Editing a minibinder against a bacterial DUF4178 domain-containing protein

The target was a bacterial DUF4178 domain-containing protein.

Target sequence: MGTIRLQVIDDSISSDWWKKLVGRFVCIGDELEIRCWKEEVLEIQQASRYGTPSEDGLEVSVKGTVTDALLTELLTEAPADNGEFRKMTKYFSIFIKGKNMHFYSEHYGTELYITGASSDDISFFSKTIAPYEKQLSVCIDQSN

Starting binder sequence: NSEEMDKKLKKKILDLNWEVGVKASKKPGVSEREYYFIKSKINKLKTLEEKVKGYKELVEELDQ

Co-folded model of the target and the binder:
């Protein structure tokens, strides 16, 4: 089982790698939390289709379950880029909890924390991000 | 060699950024969104050494 930490370090990166990782690691039926800033009204409205919103300080937390509709949105969205910073997804935070595997996407997908990854998952991850090695910083910790 | 140094510097950025997240989560009422804008500015710096310095300064700011 392994733990993966990833950070985007170059704003020129595309979102293709993020979508491939979502398609691999995020499963229908997993526990879901999406977090948005309170000012992100459109994102909150969209996220609320997938769960129950509640306020938490400066953020809104939407808790639910991963559905096919959520996966379709994440895999097909074209995140806005207003020229200030790069986003992989419109959602500030996406937390997915499977039985033994967690997939945490932070800061609009520019930071990932994945736990409980199998050896095959780590192989998939490494192959997926290899074309982007100059634009990503990655640490993989494995234990048997 | 230059590739090994780059790997070391990228690892340091990753570790410093992790520390930023831990420290920011302990400060109620502080928006991590503000640190995302600062990180975006750091990520536009031209060298890995400059990025490391930027993340170190951000960690130090969060210690205040």
């Amino acid at each position: 089982m392994g733990t993966i930490r990833l950070q985007v370090i170059d704003d020129s990166i595309s979102s293709d790698w993020w979508k491939k990782l979502v398609g691999r690691f995020v499963c229908i039926g997993d526990e879901l939390e999406i977090r948005c800033w309170k000012e992100e009204v459109l994102e909150i409205q969209q996220a609320s289709r997938y769960g129950t919103p509640s306020e938490d300080g400066l953020e809104v937390s939407v808790k639910g379950t991963v559905t096919d509709a959520l996966l379709t949105e994440l895999l097909t969205e074209a995140p806005a880029d207003n020229g200030e910073f790069r986003k992989m997804t419109k959602y500030f935070s996406i937390f997915i909890k499977g039985k033994n595997m967690h997939f945490y996407s932070e800061h609009y997908g520019t930071e990932l924390y994945i736990t409980g990854a199998s050896s095959d998952d780590i192989s998939f991850f490494s192959k997926t991000i290899a074309p982007y090695e100059k634009q990503l910083s990655v640490c993989i910790d494995q234990s048997n | 060699n230059s590739e090994e140094m780059d790997k070391k510097l990228k690892k340091k950025i990753l570790d410093l950024n992790w520390e930023v997240g831990v420290k920011a989560s302990k400060k109620p009422g502080v928006s991590e969104r503000e640190y995302y804008f600062i990180k975006s500015k750091i990520n536009k710096l031209k060298t890995l050494e400059e990025k490391v310095k930027g993340y170190k300064e951000l960690v130090e700011e969060l210690d205040q």

All structures and binding outcomes here were computed predictions, not measurements.

R33→Q + S40→Y in the binder gave a mutant predicted to bind more poorly than the starting design. Binder R33 had rested against target W37, while binder S40 had hydrogen-bonded to target D11 and the backbone of target E84. The mutant could not be placed reliably on the target, and the effects of shortening one side chain and enlarging the other could not be separated.

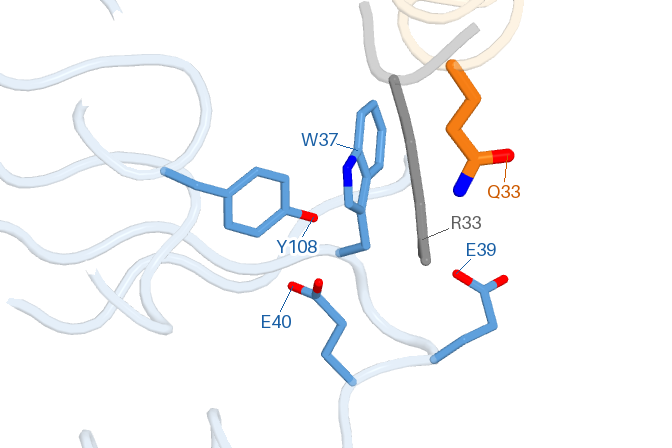
R33→Q near target W37, E39, E40 and Y108, with the old side chain gray, the new one orange and target residues blue. The close-ups each come from a single predicted structure, whose polar contacts are dashed; a bond that most other predictions lack is treated as absent in the text.

Judged against the starting design, L14→W + G29→M diminished predicted binding. On the binder's first helix, L14 had packed against target R5, V138 and C139, whereas binder G29 lay in a loop without a lasting contact. No dependable binding arrangement emerged. Tryptophan may have been too bulky for the leucine's site, though replacing a flexible loop glycine could also have mattered.

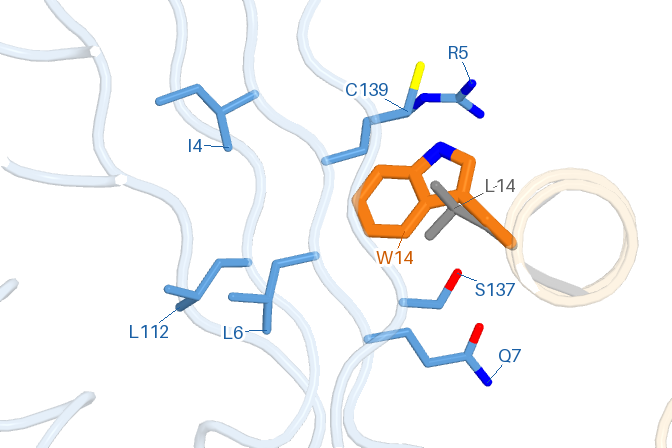
L14→W laid onto the earlier design's pose, with target I4, R5, L6, Q7, L112, S137 and C139.

For E32→D, predicted binding was higher, and this mutant became the best design so far. The residue, on the binder's second helix, lay against target W37 both before and after. Aspartate kept the negative charge on a side chain one carbon shorter. It may have fitted more neatly, but the unchanged contact did not explain the gain.

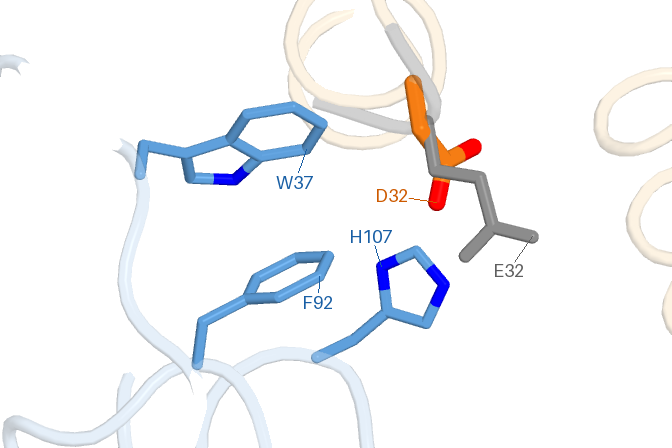
E32→D with target W37, F92 and H107.

S40→Y + L45→R was predicted to make a poorer binder than the best design so far. Like the serine, binder Y40 touched target F85 and hydrogen-bonded to the target E84 backbone, and it added packing against target D11 and E84. Binder loop position 45 made no consistent contact in either form. Elsewhere, binder L14 gained contacts with target S137 and V138, while binder K10 lost its hydrogen bond to the target L136 backbone. Extra packing had not been enough to improve the design.

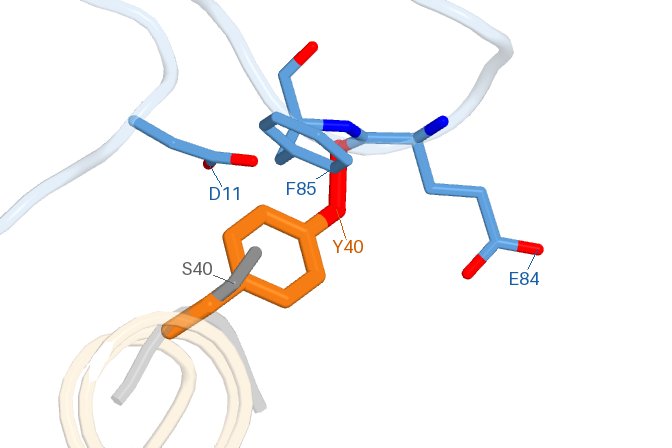
S40→Y with target D11, E84 and F85.

Compared with the best design so far, R33→Y + N43→L weakened modelled binding. Binder Y33 stayed against target W37 and reached target F85, but lacked the arginine's salt bridge to target E39. Binder L43 still touched target I9, but its hydrocarbon side chain could not replace the asparagine's hydrogen bond to the target V8 backbone. Either lost polar contact could have been responsible.

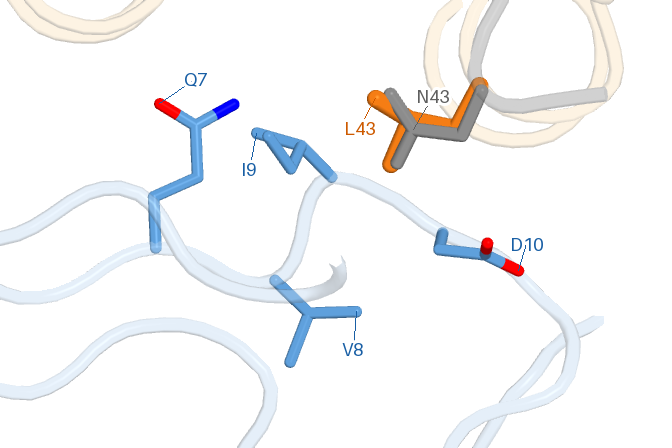
N43→L with target Q7, V8, I9 and D10.

For N17→H + R33→Y, computed binding was much lower. Binder N17, on the first helix, had touched target Q7 and hydrogen-bonded to target E111, and binder R33 had paired with target E39. The mutant had no reliable placement. Disturbing the partners of both target glutamates was a plausible cause.

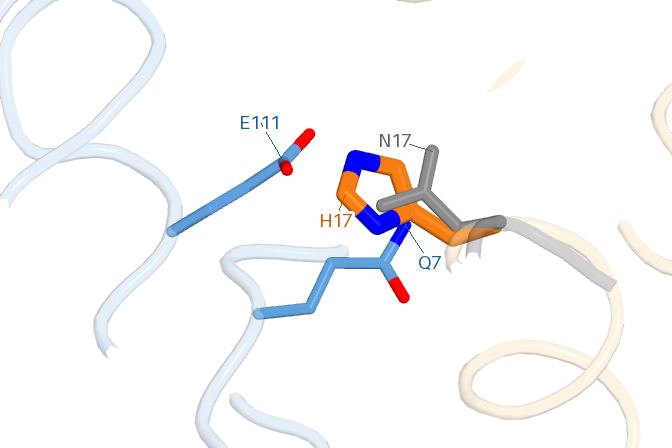
N17→H laid onto the earlier design's pose, with target Q7 and E111.

D32→Y + Y55→F gave what was expected to be a far poorer binder than the best design so far. Binder D32 had sat against target W37, and binder Y55, on the third helix, had hydrogen-bonded to target Q7. Phenylalanine lacked the hydroxyl for that bond, but the complex was too uncertain to show what either new ring did.

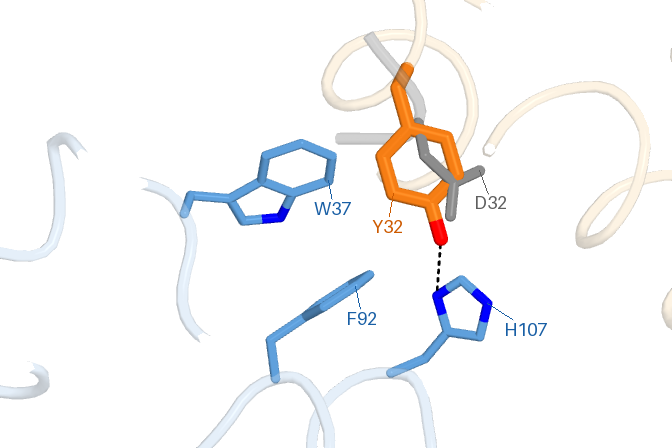
D32→Y with target W37, F92 and H107.

Against the best design so far, L14→H + Y55→T sharply reduced predicted binding. Binder L14 had offered a nonpolar surface to target R5 and C139, which the more polar histidine may have matched badly. At binder position 55, threonine retained a hydroxyl but was probably too short to reach target Q7. Without a settled complex, neither explanation could be checked.

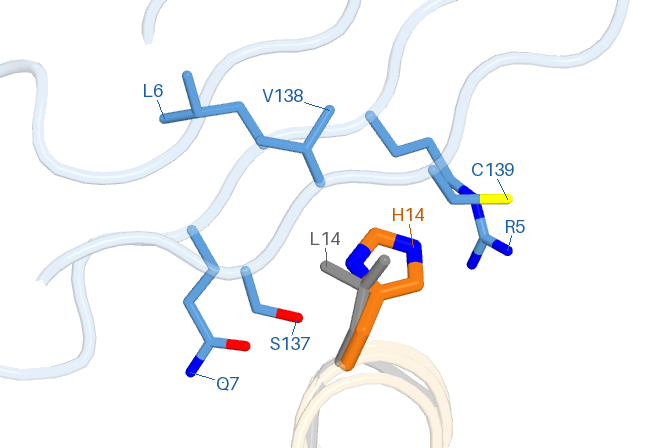
L14→H laid onto the earlier design's pose, with target R5, L6, Q7, S137, V138 and C139.

For K10→R + D15→L, expected binding was lower. On the binder's first helix, K10 had packed against target I9 and S137 and hydrogen-bonded to the backbone of target E133 and L136, while binder D15 had formed a salt bridge with target R5. The mutant sat differently on the target: its R10 met target W37 and paired with target E39, and its L15 only grazed target E84. The shift suggested that the original contacts had helped hold the helix in position.

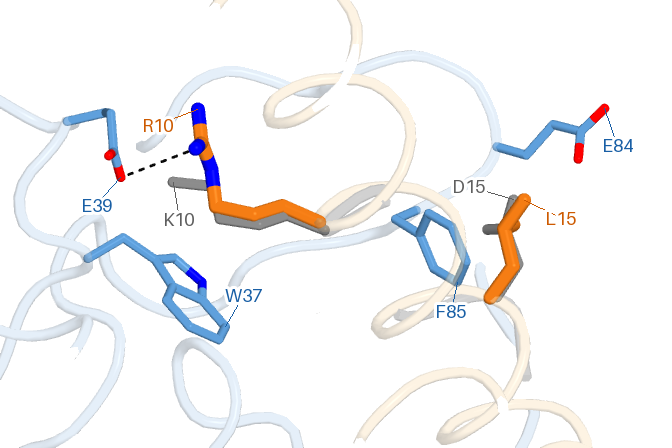
K10→R + D15→L, with the old binder laid onto the new pose beside target W37, E39, E84 and F85.

L14→I + N43→K was predicted to bind far more weakly than the best design so far. Its position on the target was unresolved. Isoleucine, branching closer to the backbone, may have spoiled binder L14's fit against target R5 and C139. The long, charged lysine may also have failed to reproduce binder N43's hydrogen bond to the target V8 backbone.

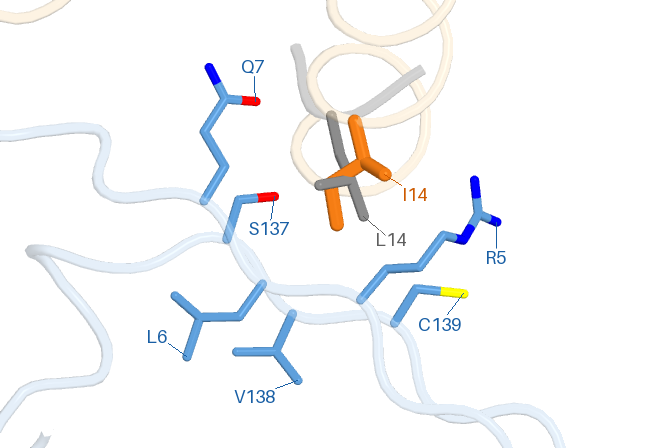
L14→I with target R5, L6, Q7, S137, V138 and C139.

Judged against the best design so far, K44→L greatly diminished computed binding. Binder K44, at the end of the second helix, had lain against target D11 and formed a salt bridge with it. Leucine offered that carboxylate no charged partner, and no convincing complex emerged. Because this edit stood alone, it pointed directly to the lysine's importance, probably through its charge.

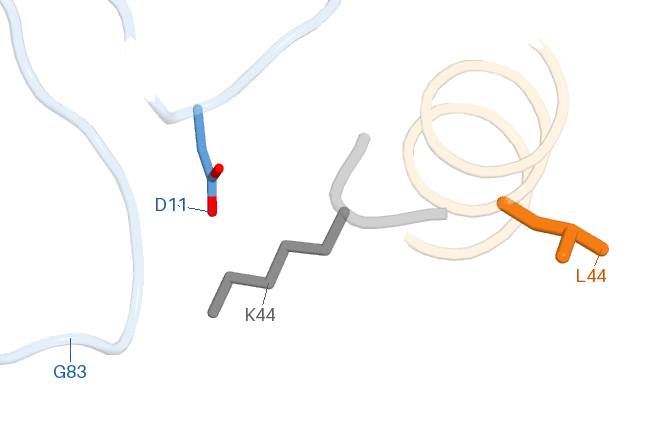
K44→L laid onto the earlier design's pose, with target D11 and G83.

For D32→Y alone, predicted binding was lower. Binder Y32 kept the contact with target W37, added target F92 and H107, and hydrogen-bonded to that histidine, so the contacts did not account for the decline. The loss was smaller than with D32→Y + Y55→F, suggesting that removing the binder's Y55 hydroxyl had done additional harm there.

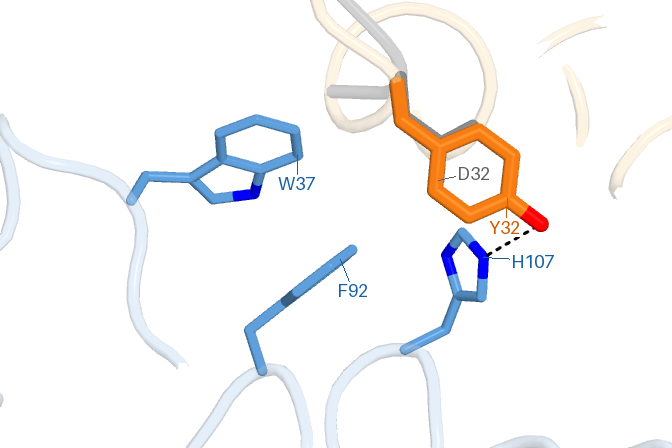
D32→Y beside target W37, F92 and H107.

R33→Y alone was modelled as a poorer binder than the best design so far. The edit removed the charge that had paired with target E39, a likely cost of the earlier glutamine too. This mutant could not be positioned with confidence, although R33→Y + N43→L could, a difference the contacts left unexplained. The steeper fall with N17→H + R33→Y implied that the histidine had added its own penalty.

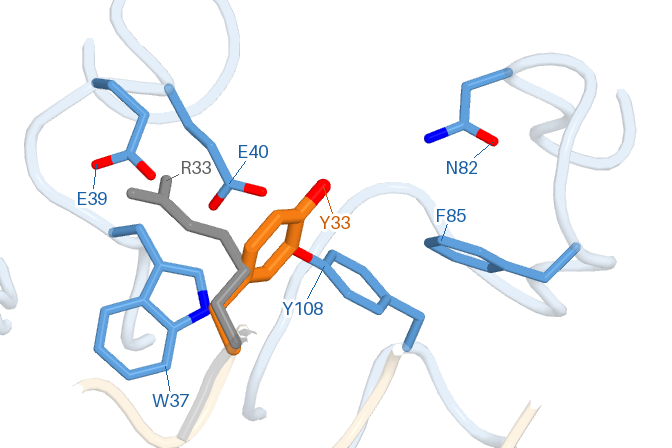
R33→Y with target W37, E39, E40, N82, F85 and Y108.

Relative to the best design so far, which still carried only E32→D, N17→G + G21→N greatly improved predicted binding, and both edits were kept. Binder G17 now only brushed target Q7, and the hydrogen bond to target E111 passed to binder N21, a previously unengaged position one helical turn along. Binder I13 also gained packing against target I9, and binder L14 against target L6 and V138. Moving the asparagine may have let the first helix settle closer while preserving the bond, though neither edit was tested alone.

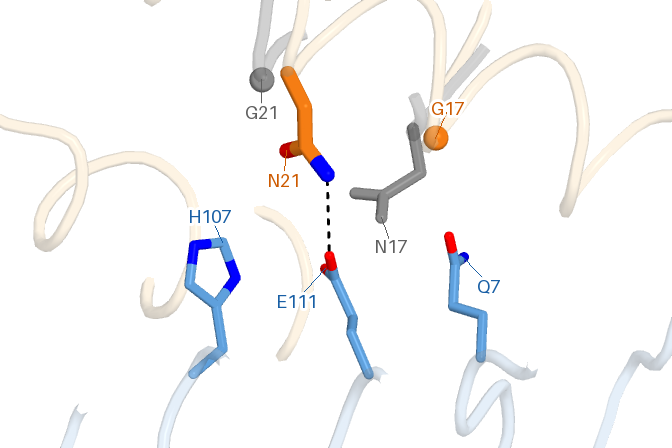
N17→G + G21→N with target Q7, H107 and E111.

For R33→K + N43→D, modelled binding was much lower than for the new best design so far, and no trustworthy arrangement was found. Lysine preserved the charge of binder R33 but not its flat guanidinium group, which may have suited target W37, F92 and E39. Aspartate at binder position 43 could not donate the asparagine's hydrogen bond to the target V8 backbone, and would have brought negative charge near target D10.

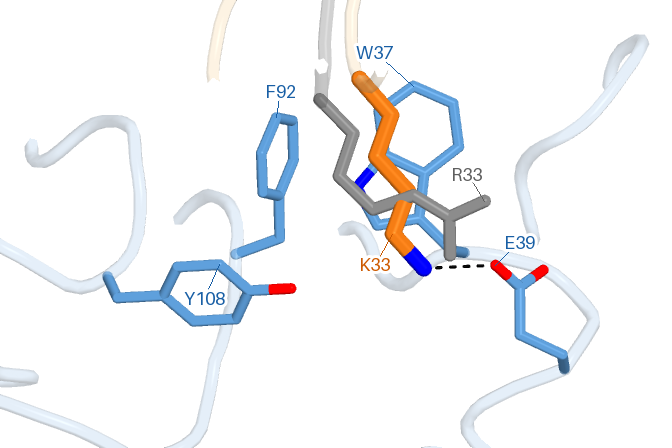
R33→K with target W37, E39, F92 and Y108.

K11→Y + L14→T was expected to make a far weaker binder than the best design so far. Binder K11 had touched target C139 and sat near the like charge of target R5. Binder L14 had nestled among target R5, L6, Q7, S137, V138 and C139. The mutant's placement was uncertain, but a small, polar threonine may have sacrificed more packing than any relief of repulsion could repay.

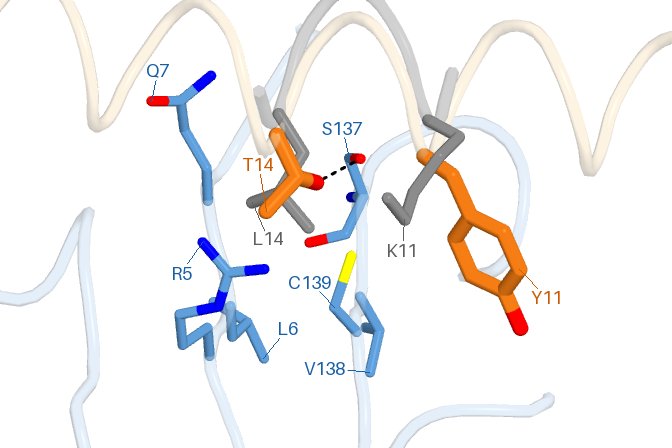
K11→Y + L14→T with target R5, L6, Q7, S137, V138 and C139.

Compared with the best design so far, M5→E + Y35→M improved computed binding, and both edits were retained. Binder position 5, on the first helix, had no persistent target contact before or after. On the binder's second helix, M35 lightly touched target H107, where the tyrosine had made no regular contact. Binder R33 gained a salt bridge to target E40, while binder S40 lost a hydrogen bond to target D11. The benefit may have been indirect and could not be assigned to either edit.

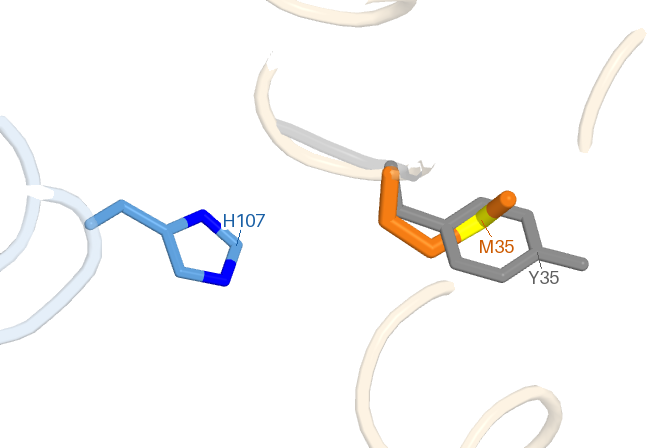
Y35→M with target H107.

The best design overall carried M5→E + N17→G + G21→N + E32→D + Y35→M. It had a confidently modelled interface and was predicted to bind far better than the starting design.

Final binder sequence: NSEEEDKKLKKKILDLGWEVNVKASKKPGVSDREMYFIKSKINKLKTLEEKVKGYKELVEELDQ

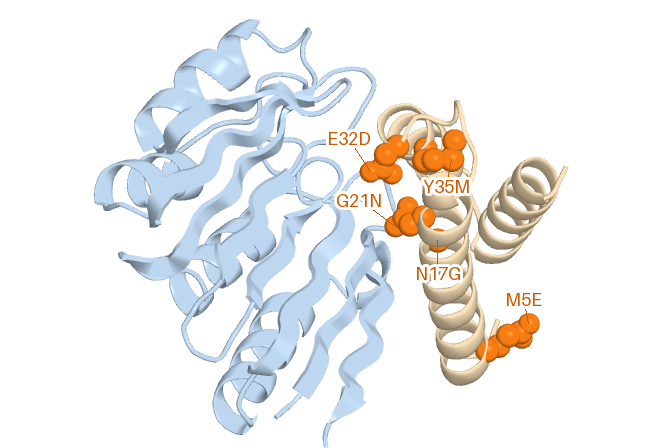
The whole final complex, with the target pale blue, the binder pale orange and side chains that differ from the start as orange spheres.

On the binder's first helix, the predictions favored leucine at 14 against the target strands around R5 and C139, and glycine at 17 together with asparagine at 21 to reach target E111. They also favored keeping binder K10 and D15 as partners for the target E133 backbone and target R5. Along the binder's second helix, they favored a short aspartate at 32 beside target W37 and H107, arginine at 33 for target E39 and E40, asparagine at 43 for the target V8 backbone, and lysine at 44 for target D11. Binder Y55 supplied a hydroxyl for target Q7, and binder E5 and M35 were favored as a pair. Binder Y36 and F37 against target F85, and binder K39 opposite target E111, also formed part of the interface but were never varied.

The predictions argued against removing positive charge at binder positions 33 and 44 or enlarging position 32. Mutants replacing binder L14, S40 or N43 also fared worse, although each carried a second edit. Overall, the predictions favored close fit with preserved salt bridges and hydrogen bonds over added aromatic bulk.